Engineer: The target is a bacterial bAvd-like domain-containing protein, possibly just one domain of it: MGAEQYPIIEKWQDIQNWMLDTVEKFPKSTRFTIGTRLINIVLDVTEKLIEAIYTKNRTHILVQVNIYIEKLRIFNRLCLRRQYYTLKQYEYISTELQTFGSMLGGWLKAEGKK

The starting design is a 74-residue minibinder: SLFSRRERQVMRDLLGPMEDEARRIKARDPGAEGQRELLETAFAEAAKRLPDRDRQIDVAGSLFDEAIRVFVQP

The predicted pose of the binder on its target:
Amino acid sequence: MGAEQYPIIEKWQDIQNWMLDTVEKFPKSTRFTIGTRLINIVLDVTEKLIEAIYTKNRTHILVQVNIYIEKLRIFNRLCLRRQYYTLKQYEYISTELQTFGSMLGGWLKAEGKK
Amino acid sequence: SLFSRRERQVMRDLLGPMEDEARRIKARDPGAEGQRELLETAFAEAAKRLPDRDRQIDVAGSLFDEAIRVFVQP
Repeated sequence: MGAEQYPIIEKWQDIQNWMLDTVEKFPKSTRFTIGTRLINIVLDVTEKLIEAIYTKNRTHILVQVNIYIEKLRIFNRLCLRRQYYTLKQYEYISTELQTFGSMLGGWLKAEGKK
Repeated sequence: SLFSRRERQVMRDLLGPMEDEARRIKARDPGAEGQRELLETAFAEAAKRLPDRDRQIDVAGSLFDEAIRVFVQP
């Protein structure tokens, strides 16, 4: 039973796939600058979530994921300002990150009870 | 800081009303069009209070990020 038994991982995979597709459509210079930064953050979250599954005391890892999510919120607003995102794209990713953040908060709460 | 004192006050003043508006919108249009309406409301409220477009976007986006919780809560 790997990462797929975790709904939060499944949710993140949807976010990751969306970001890969979205950045691919950025203007060339933006793709290799802001786009690269976005993809690196997204992939770093994936790696942290996998690490958390296999770590006994995982609270510190999940807190780090929260920090990455806050970085994404800031960069997503930049992408809206620069018109790299449409309003529809910004609305979608902001909603998805809030859903993910709710799941992450639940996991952090469960860890605090151990 | 990412936000000035004035901008933080605007966000404090607007968050409650924005959450109330999100609840009203969700009740009648919980899908993508309702979410877009909420985002447009956040922009309109920021534009009334801040002169700079980039600051309007940052404030409106932050308000939207908080208020959209109403739509994504089960």

Where does it sit on the target?

Analyst: Its second and third helices lie against a mostly helical surface. There the target offers nonpolar Leu80 and Leu87, aromatic Tyr90, charged Arg77, Arg81 and Glu91, and polar Ser94, Thr95 and Gln98. Every structure and effect here is a computed prediction, with no lab measurement behind it. Each variant is compared with the parent, the best design so far, and replaces it only by doing better.

Engineer: What happens with Leu2Phe, Phe64Ile and Asp65Ala in the binder?

Analyst: The predicted effect is strongly negative, and the variant cannot be placed reliably. In the parent, Leu2 touches target Ile74, Phe64 rests against target Glu91 and Ser94, and Asp65 forms a salt bridge with target Arg77 and hydrogen bonds with Tyr90 and Ser94. Alanine cannot supply those polar links, though any of the changes could be responsible.

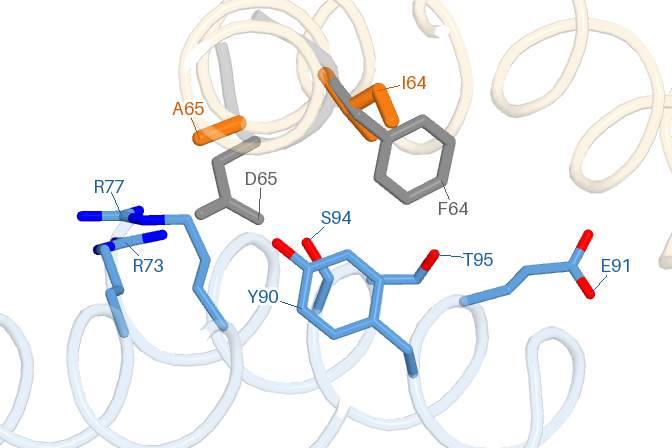
Asp65Ala and Phe64Ile laid onto the parent's pose near target Arg77, Tyr90, Glu91 and Ser94, with old side chains gray, new ones orange and target residues blue. In every panel, a dashed line is a polar contact in that particular model; the text counts only contacts that most of the models share.

Engineer: What about Gln35Arg, Gly61Asp and Ile68Val?

Analyst: Together they are predicted to be advantageous, and this becomes the parent. The binder shifts, and Arg35 trades glutamine's contact with target Glu91 for hydrogen bonds to Gln98 and Thr99. Binder Asp61 pairs with target Arg77, while the smaller Val68 keeps target Gln98 but leaves Thr95. The gain belongs to the combination.

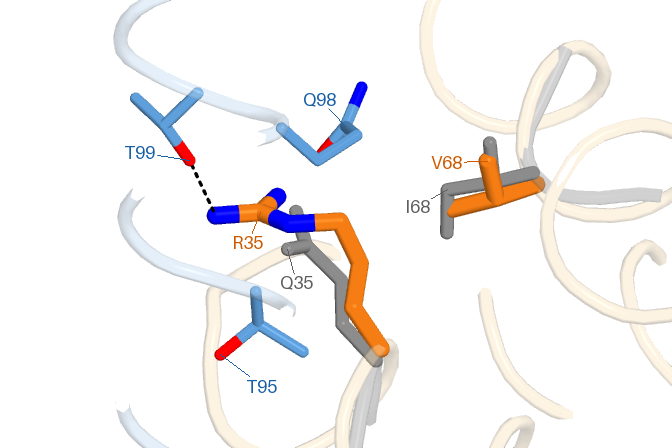
Gln35Arg and Ile68Val near target Thr95, Gln98 and Thr99, with the old binder laid onto the new pose.

Engineer: And Asp61Gly, which puts the glycine back?

Analyst: The predicted effect is strongly positive, so it is carried forward. Binder position 61 gives up its salt bridge to target Arg77 and hydrogen bonds to Tyr90 through its backbone. The pose shifts again, with binder Arg35 now forming a salt bridge to target Glu91 and a hydrogen bond to Thr95. Aspartate probably held the helices in a poorer arrangement despite its attractive charge.

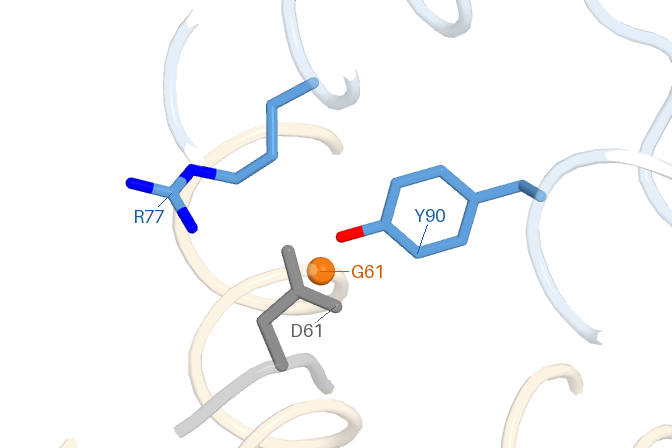
Asp61Gly beside target Arg77 and Tyr90.

Engineer: How do Arg36Ala, Leu39Lys and Glu40Asp fare?

Analyst: They are predicted to be very damaging, leaving no dependable pose. The parent's Arg36 lies against target Lys88 and pairs with Glu91, its Leu39 nestles among target Leu87, Tyr90 and Glu91, and its Glu40 only grazes Leu87. Removing a salt bridge while putting a charge into a largely nonpolar patch is a plausible cause.

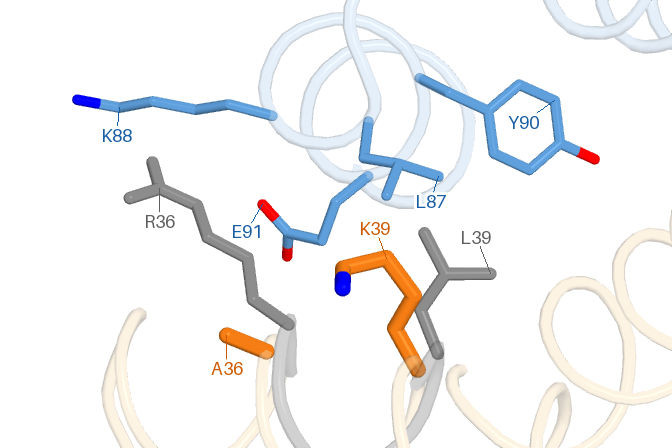
Leu39Lys and Arg36Ala with target Leu87, Lys88, Tyr90 and Glu91.

Engineer: What does Leu39Ile do?

Analyst: Its predicted effect is negative. Isoleucine still meets target Leu87 and Tyr90 but no longer reaches Glu91. It matches leucine in size and branches closer to the backbone, which suggests that shape matters here as well as nonpolar character.

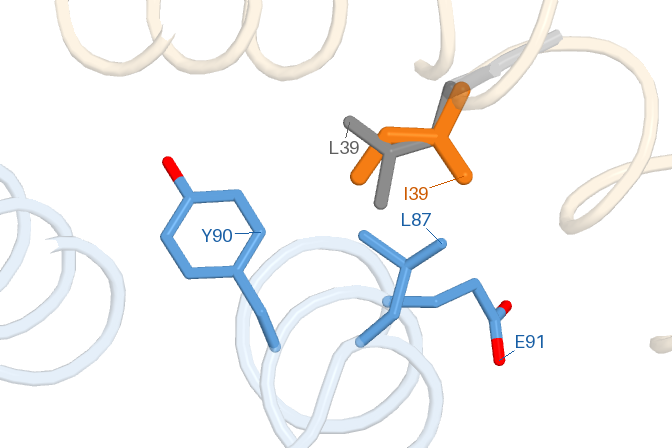
Leu39Ile against target Leu87, Tyr90 and Glu91.

Engineer: What comes of Arg35His, Arg36Asp and Arg53Ser?

Analyst: This set is predicted to be severely damaging, and its placement is uncertain. The parent's Arg35 and Arg36 both pair with target Glu91, whereas its Arg53 merely brushes target Gln83. Histidine is mostly neutral and aspartate is negative, so the charge match with Glu91 is probably lost.

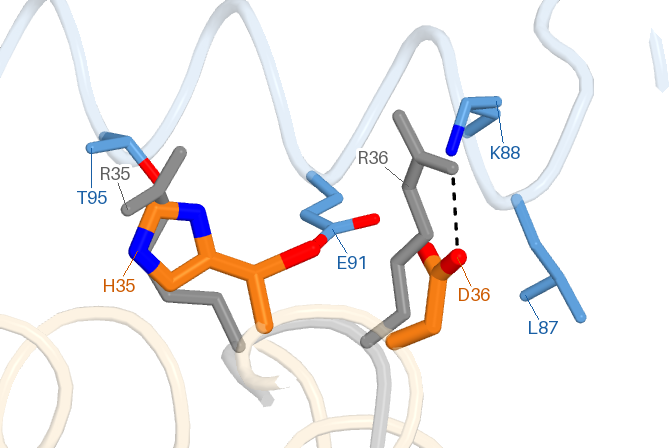
Arg35His and Arg36Asp near target Lys88, Glu91 and Thr95.

Engineer: And Phe43Tyr, Asp54Pro and Asp65Leu?

Analyst: The predicted effect is strongly negative. Binder Tyr43 keeps target Leu87 but loses Leu80. Binder Pro54 still touches target Arg81, though proline may disturb its helix. Binder Leu65 lies against target Arg73, Ser94 and Gln98, without aspartate's links to Arg77 and Tyr90. That polar loss is a likely contributor, but it is not isolated.

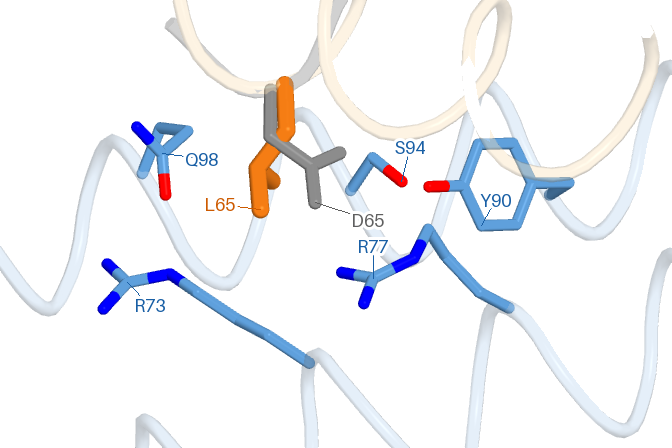
Asp65Leu among target Arg73, Arg77, Tyr90, Ser94 and Gln98.

Engineer: What about Leu2Phe alone?

Analyst: It is predicted to be tolerated, with no real difference, so the parent stays. Leucine in this binder loop touches target Ile74, while phenylalanine finds no lasting contact. That contact seems dispensable, which points toward Phe64Ile or Asp65Ala in the earlier combination, although the parent differs.

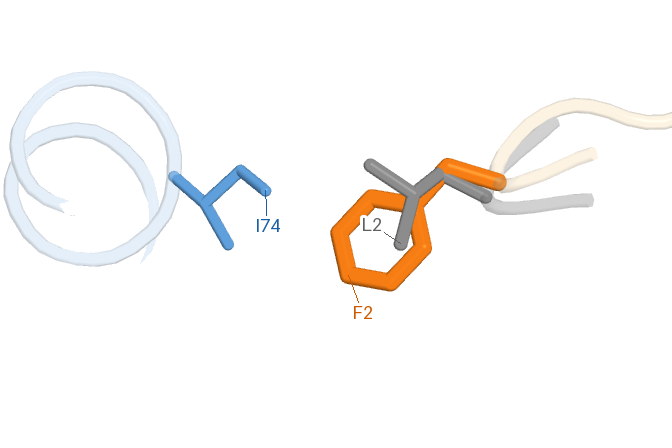
Leu2Phe near target Ile74.

Engineer: And Arg35His alone?

Analyst: That is predicted to be very damaging. Histidine still touches target Glu91 and Thr95 and hydrogen bonds to Glu91, but the salt bridge and the hydrogen bond to Thr95 are gone. Arginine's charge and reach appear to matter more than simply filling the space.

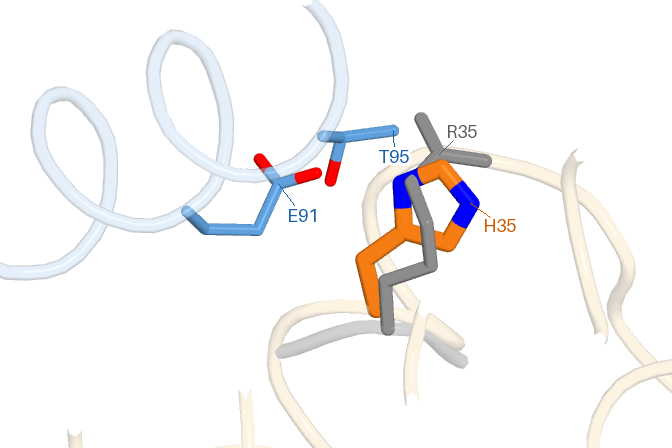
Arg35His beside target Glu91 and Thr95.

Engineer: How does Asp65Glu fare?

Analyst: The predicted effect is positive, and Glu65 joins the parent. It preserves the salt bridge to target Arg77 and the hydrogen bond to Tyr90. It gives up target Ser94 but adds contact with Arg73 and a backbone hydrogen bond with Gln98. The extra methylene may let the same charge sit more comfortably among these residues.

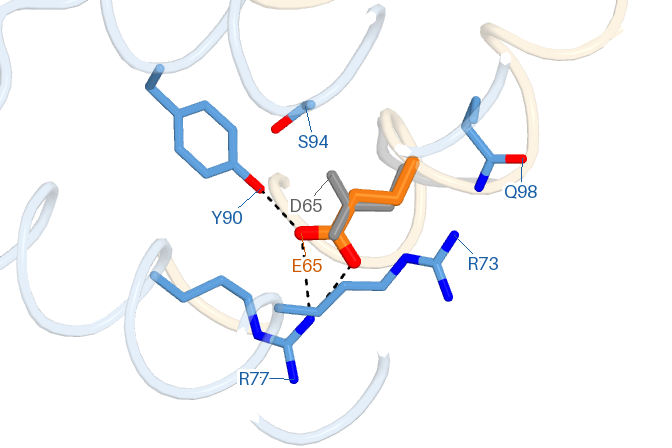
Asp65Glu among target Arg73, Arg77, Tyr90, Ser94 and Gln98.

Engineer: What happens with Arg35Asn, Arg36His and Ile57Trp?

Analyst: Their predicted effect is strongly negative. Binder Asn35 and His36 both touch target Glu91, but neither forms a salt bridge. The bulky Trp57 keeps isoleucine's contacts with target Leu80 and Arg81 and extends to Gln83, while binder Leu39 comes away from target Leu87. Lost charge probably contributes, and the tryptophan's own effect is unclear.

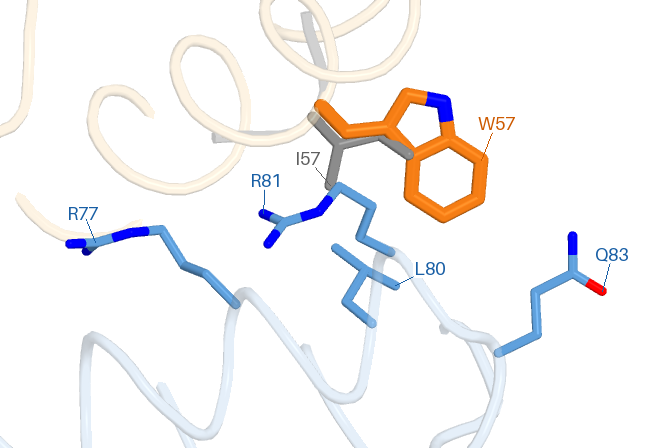
Ile57Trp near target Arg77, Leu80, Arg81 and Gln83.

Engineer: What about Phe43Leu, Ser62Ala and Val72Ile?

Analyst: The combination is predicted to be advantageous, and all three changes are kept. Where valine meets only target Gln98, Ile72 also covers Thr95 and Thr99. Binder Leu43 loses target Leu80 and just skims Leu87, and Ala62, like the serine, hardly meets target Arg77. Binder Arg69 leaves target Gln98. The broader packing of Ile72 could explain the gain, but no variant separates it from the others.

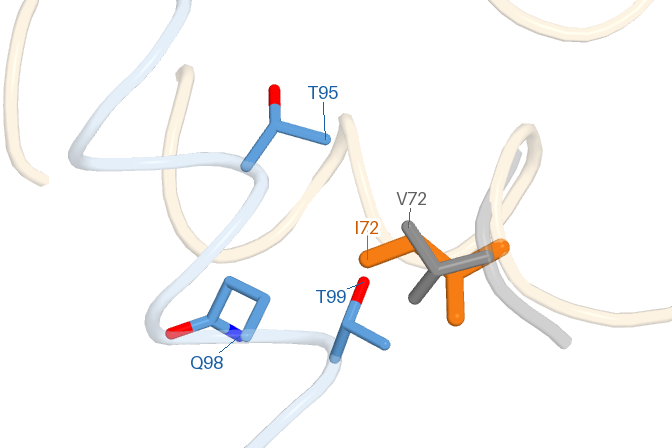
Val72Ile against target Thr95, Gln98 and Thr99.

Engineer: What does Gly61Ala do?

Analyst: The predicted effect is neutral, so glycine stays. Alanine replaces the backbone hydrogen bond to target Tyr90 with packing against Arg77 and Tyr90, and binder Phe64 also reaches that tyrosine. There seems to be room for a methyl group, with gains and losses roughly cancelling.

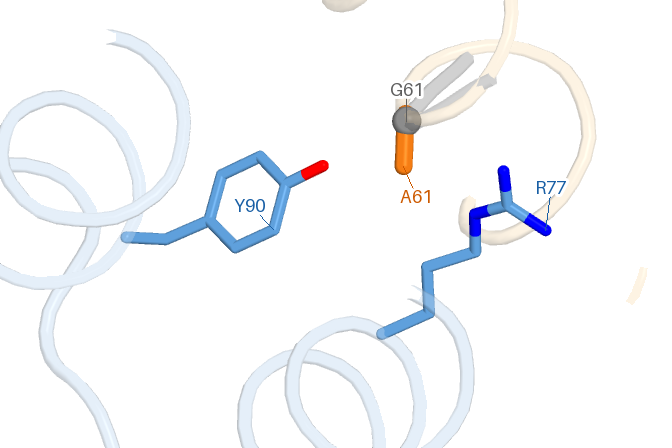
Gly61Ala beside target Arg77 and Tyr90.

Engineer: And Arg35Val?

Analyst: Valine is predicted to be severely damaging. It touches target Glu91 but can neither pair with its charge nor hydrogen bond to Thr95, and binder Arg36 loses contact with target Lys88. As with histidine, the result suggests a need for a long, positive side chain.

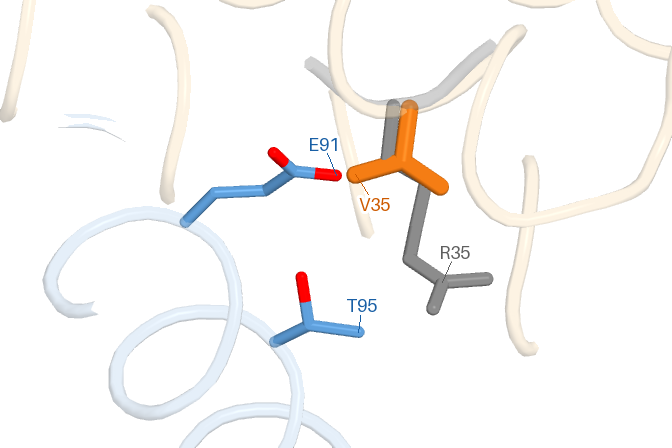
Arg35Val beside target Glu91 and Thr95.

Engineer: How do Arg36Met, Arg53Met and Ile57Pro fare?

Analyst: The predicted effect is strongly negative, and no trustworthy pose emerges. Methionine cannot reproduce Arg36's salt bridge to target Glu91, while binder Arg53 has little contact to lose. Proline removes the isoleucine resting on target Leu80 and Arg81 and may distort the binder's third helix. Either charge loss or distortion could be the cause.

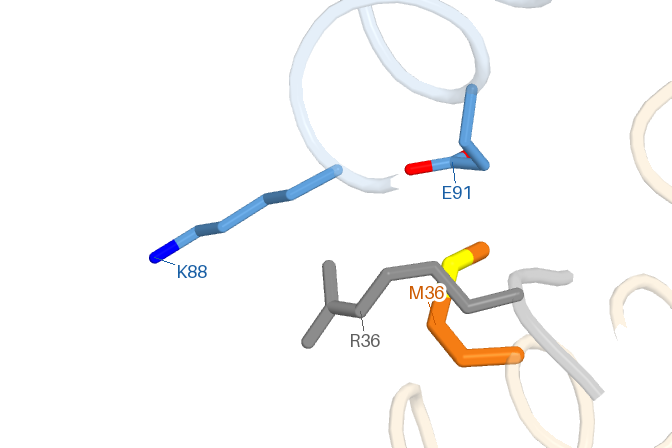
Arg36Met laid onto the parent's pose near target Lys88 and Glu91.

Engineer: What about Gly61Trp?

Analyst: It is predicted to be very damaging, and the binder has no well-defined placement. Glycine brings the backbone close to target Tyr90, where a large indole ring probably cannot fit. With alanine tolerated and aspartate much poorer than glycine, the position looks tight.

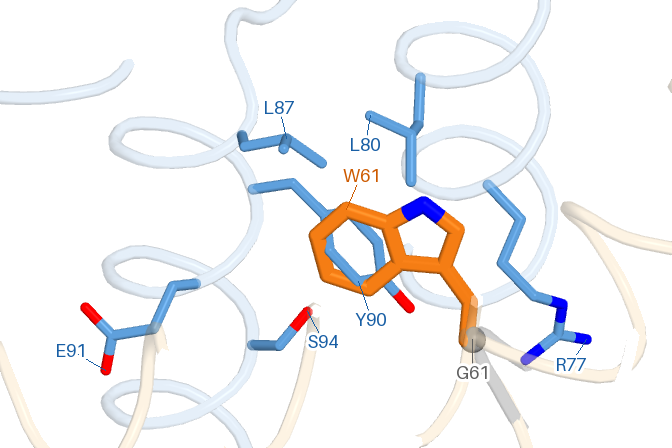
Gly61Trp laid onto the parent's pose near target Arg77, Leu80, Leu87 and Tyr90.

Engineer: What comes of Arg35Tyr, Leu39Tyr and Ala62Asp?

Analyst: Their predicted effect is strongly negative. Binder Tyr39 adds target Leu80 to leucine's contacts, and Asp62 gains a salt bridge to target Arg77. However, binder Tyr35 only rests against target Glu91 and Thr95, and neither it nor Arg36 now forms a salt bridge with Glu91. Binder Glu65 also leaves target Arg73. The new contacts apparently cannot make up for these losses.

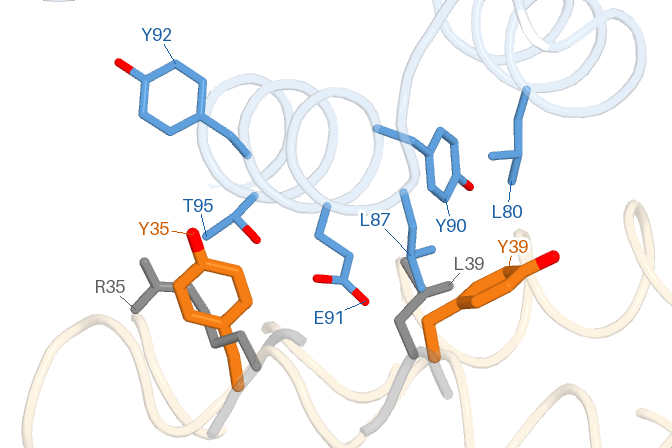
Leu39Tyr and Arg35Tyr near target Leu80, Leu87, Tyr90, Glu91 and Thr95.

Engineer: Which design ranks best overall?

Analyst: The one carrying Gln35Arg, Phe43Leu, Ser62Ala, Asp65Glu, Ile68Val and Val72Ile. It is predicted to be far better than the start, and its interface is modelled with confidence, though whether it really binds is unknown. Its sequence is: SLFSRRERQVMRDLLGPMEDEARRIKARDPGAEGRRELLETALAEAAKRLPDRDRQIDVAGALFEEAVRVFIQP

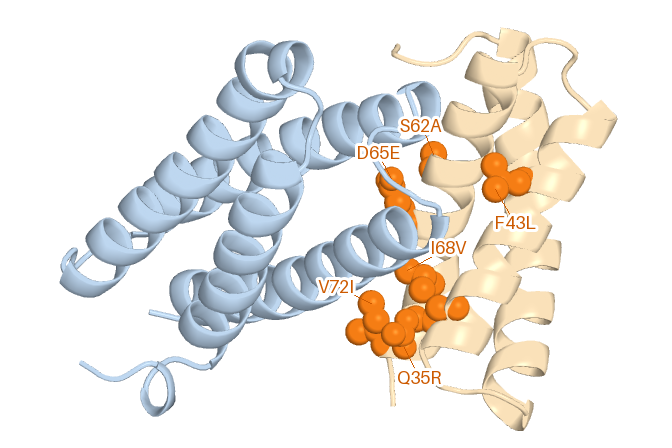
The whole final complex, with the target pale blue, the binder pale orange and side chains that differ from the start as orange spheres.

Engineer: So what does this target want from a binder?

Analyst: On the binder's second helix, the predictions favor long, positive side chains facing target Glu91. The case is clearest for Arg35, since Arg36 is only changed alongside other residues. Nearby, they favor leucine over isoleucine at binder position 39, against target Leu87, Tyr90 and Glu91.

On the third helix, they favor glycine or alanine at 61 and an acid at 65, preferably glutamate, to engage target Arg77 and Tyr90. Binder Ile57 and Asp58 meet the target around Arg81, while nonpolar Phe64, Val68 and Ile72 cover the target's stretch from Glu91 to Thr99, though their individual value is untested.

The predictions argue against shorter, neutral residues at binder position 35 and against bulk or an acid at 61. Less certainly, they disfavor a charge at 39, a nonpolar residue at 65 and proline in the third helix. An extra salt bridge to target Arg77 appears to be a poor trade when the pairing with Glu91 is lost.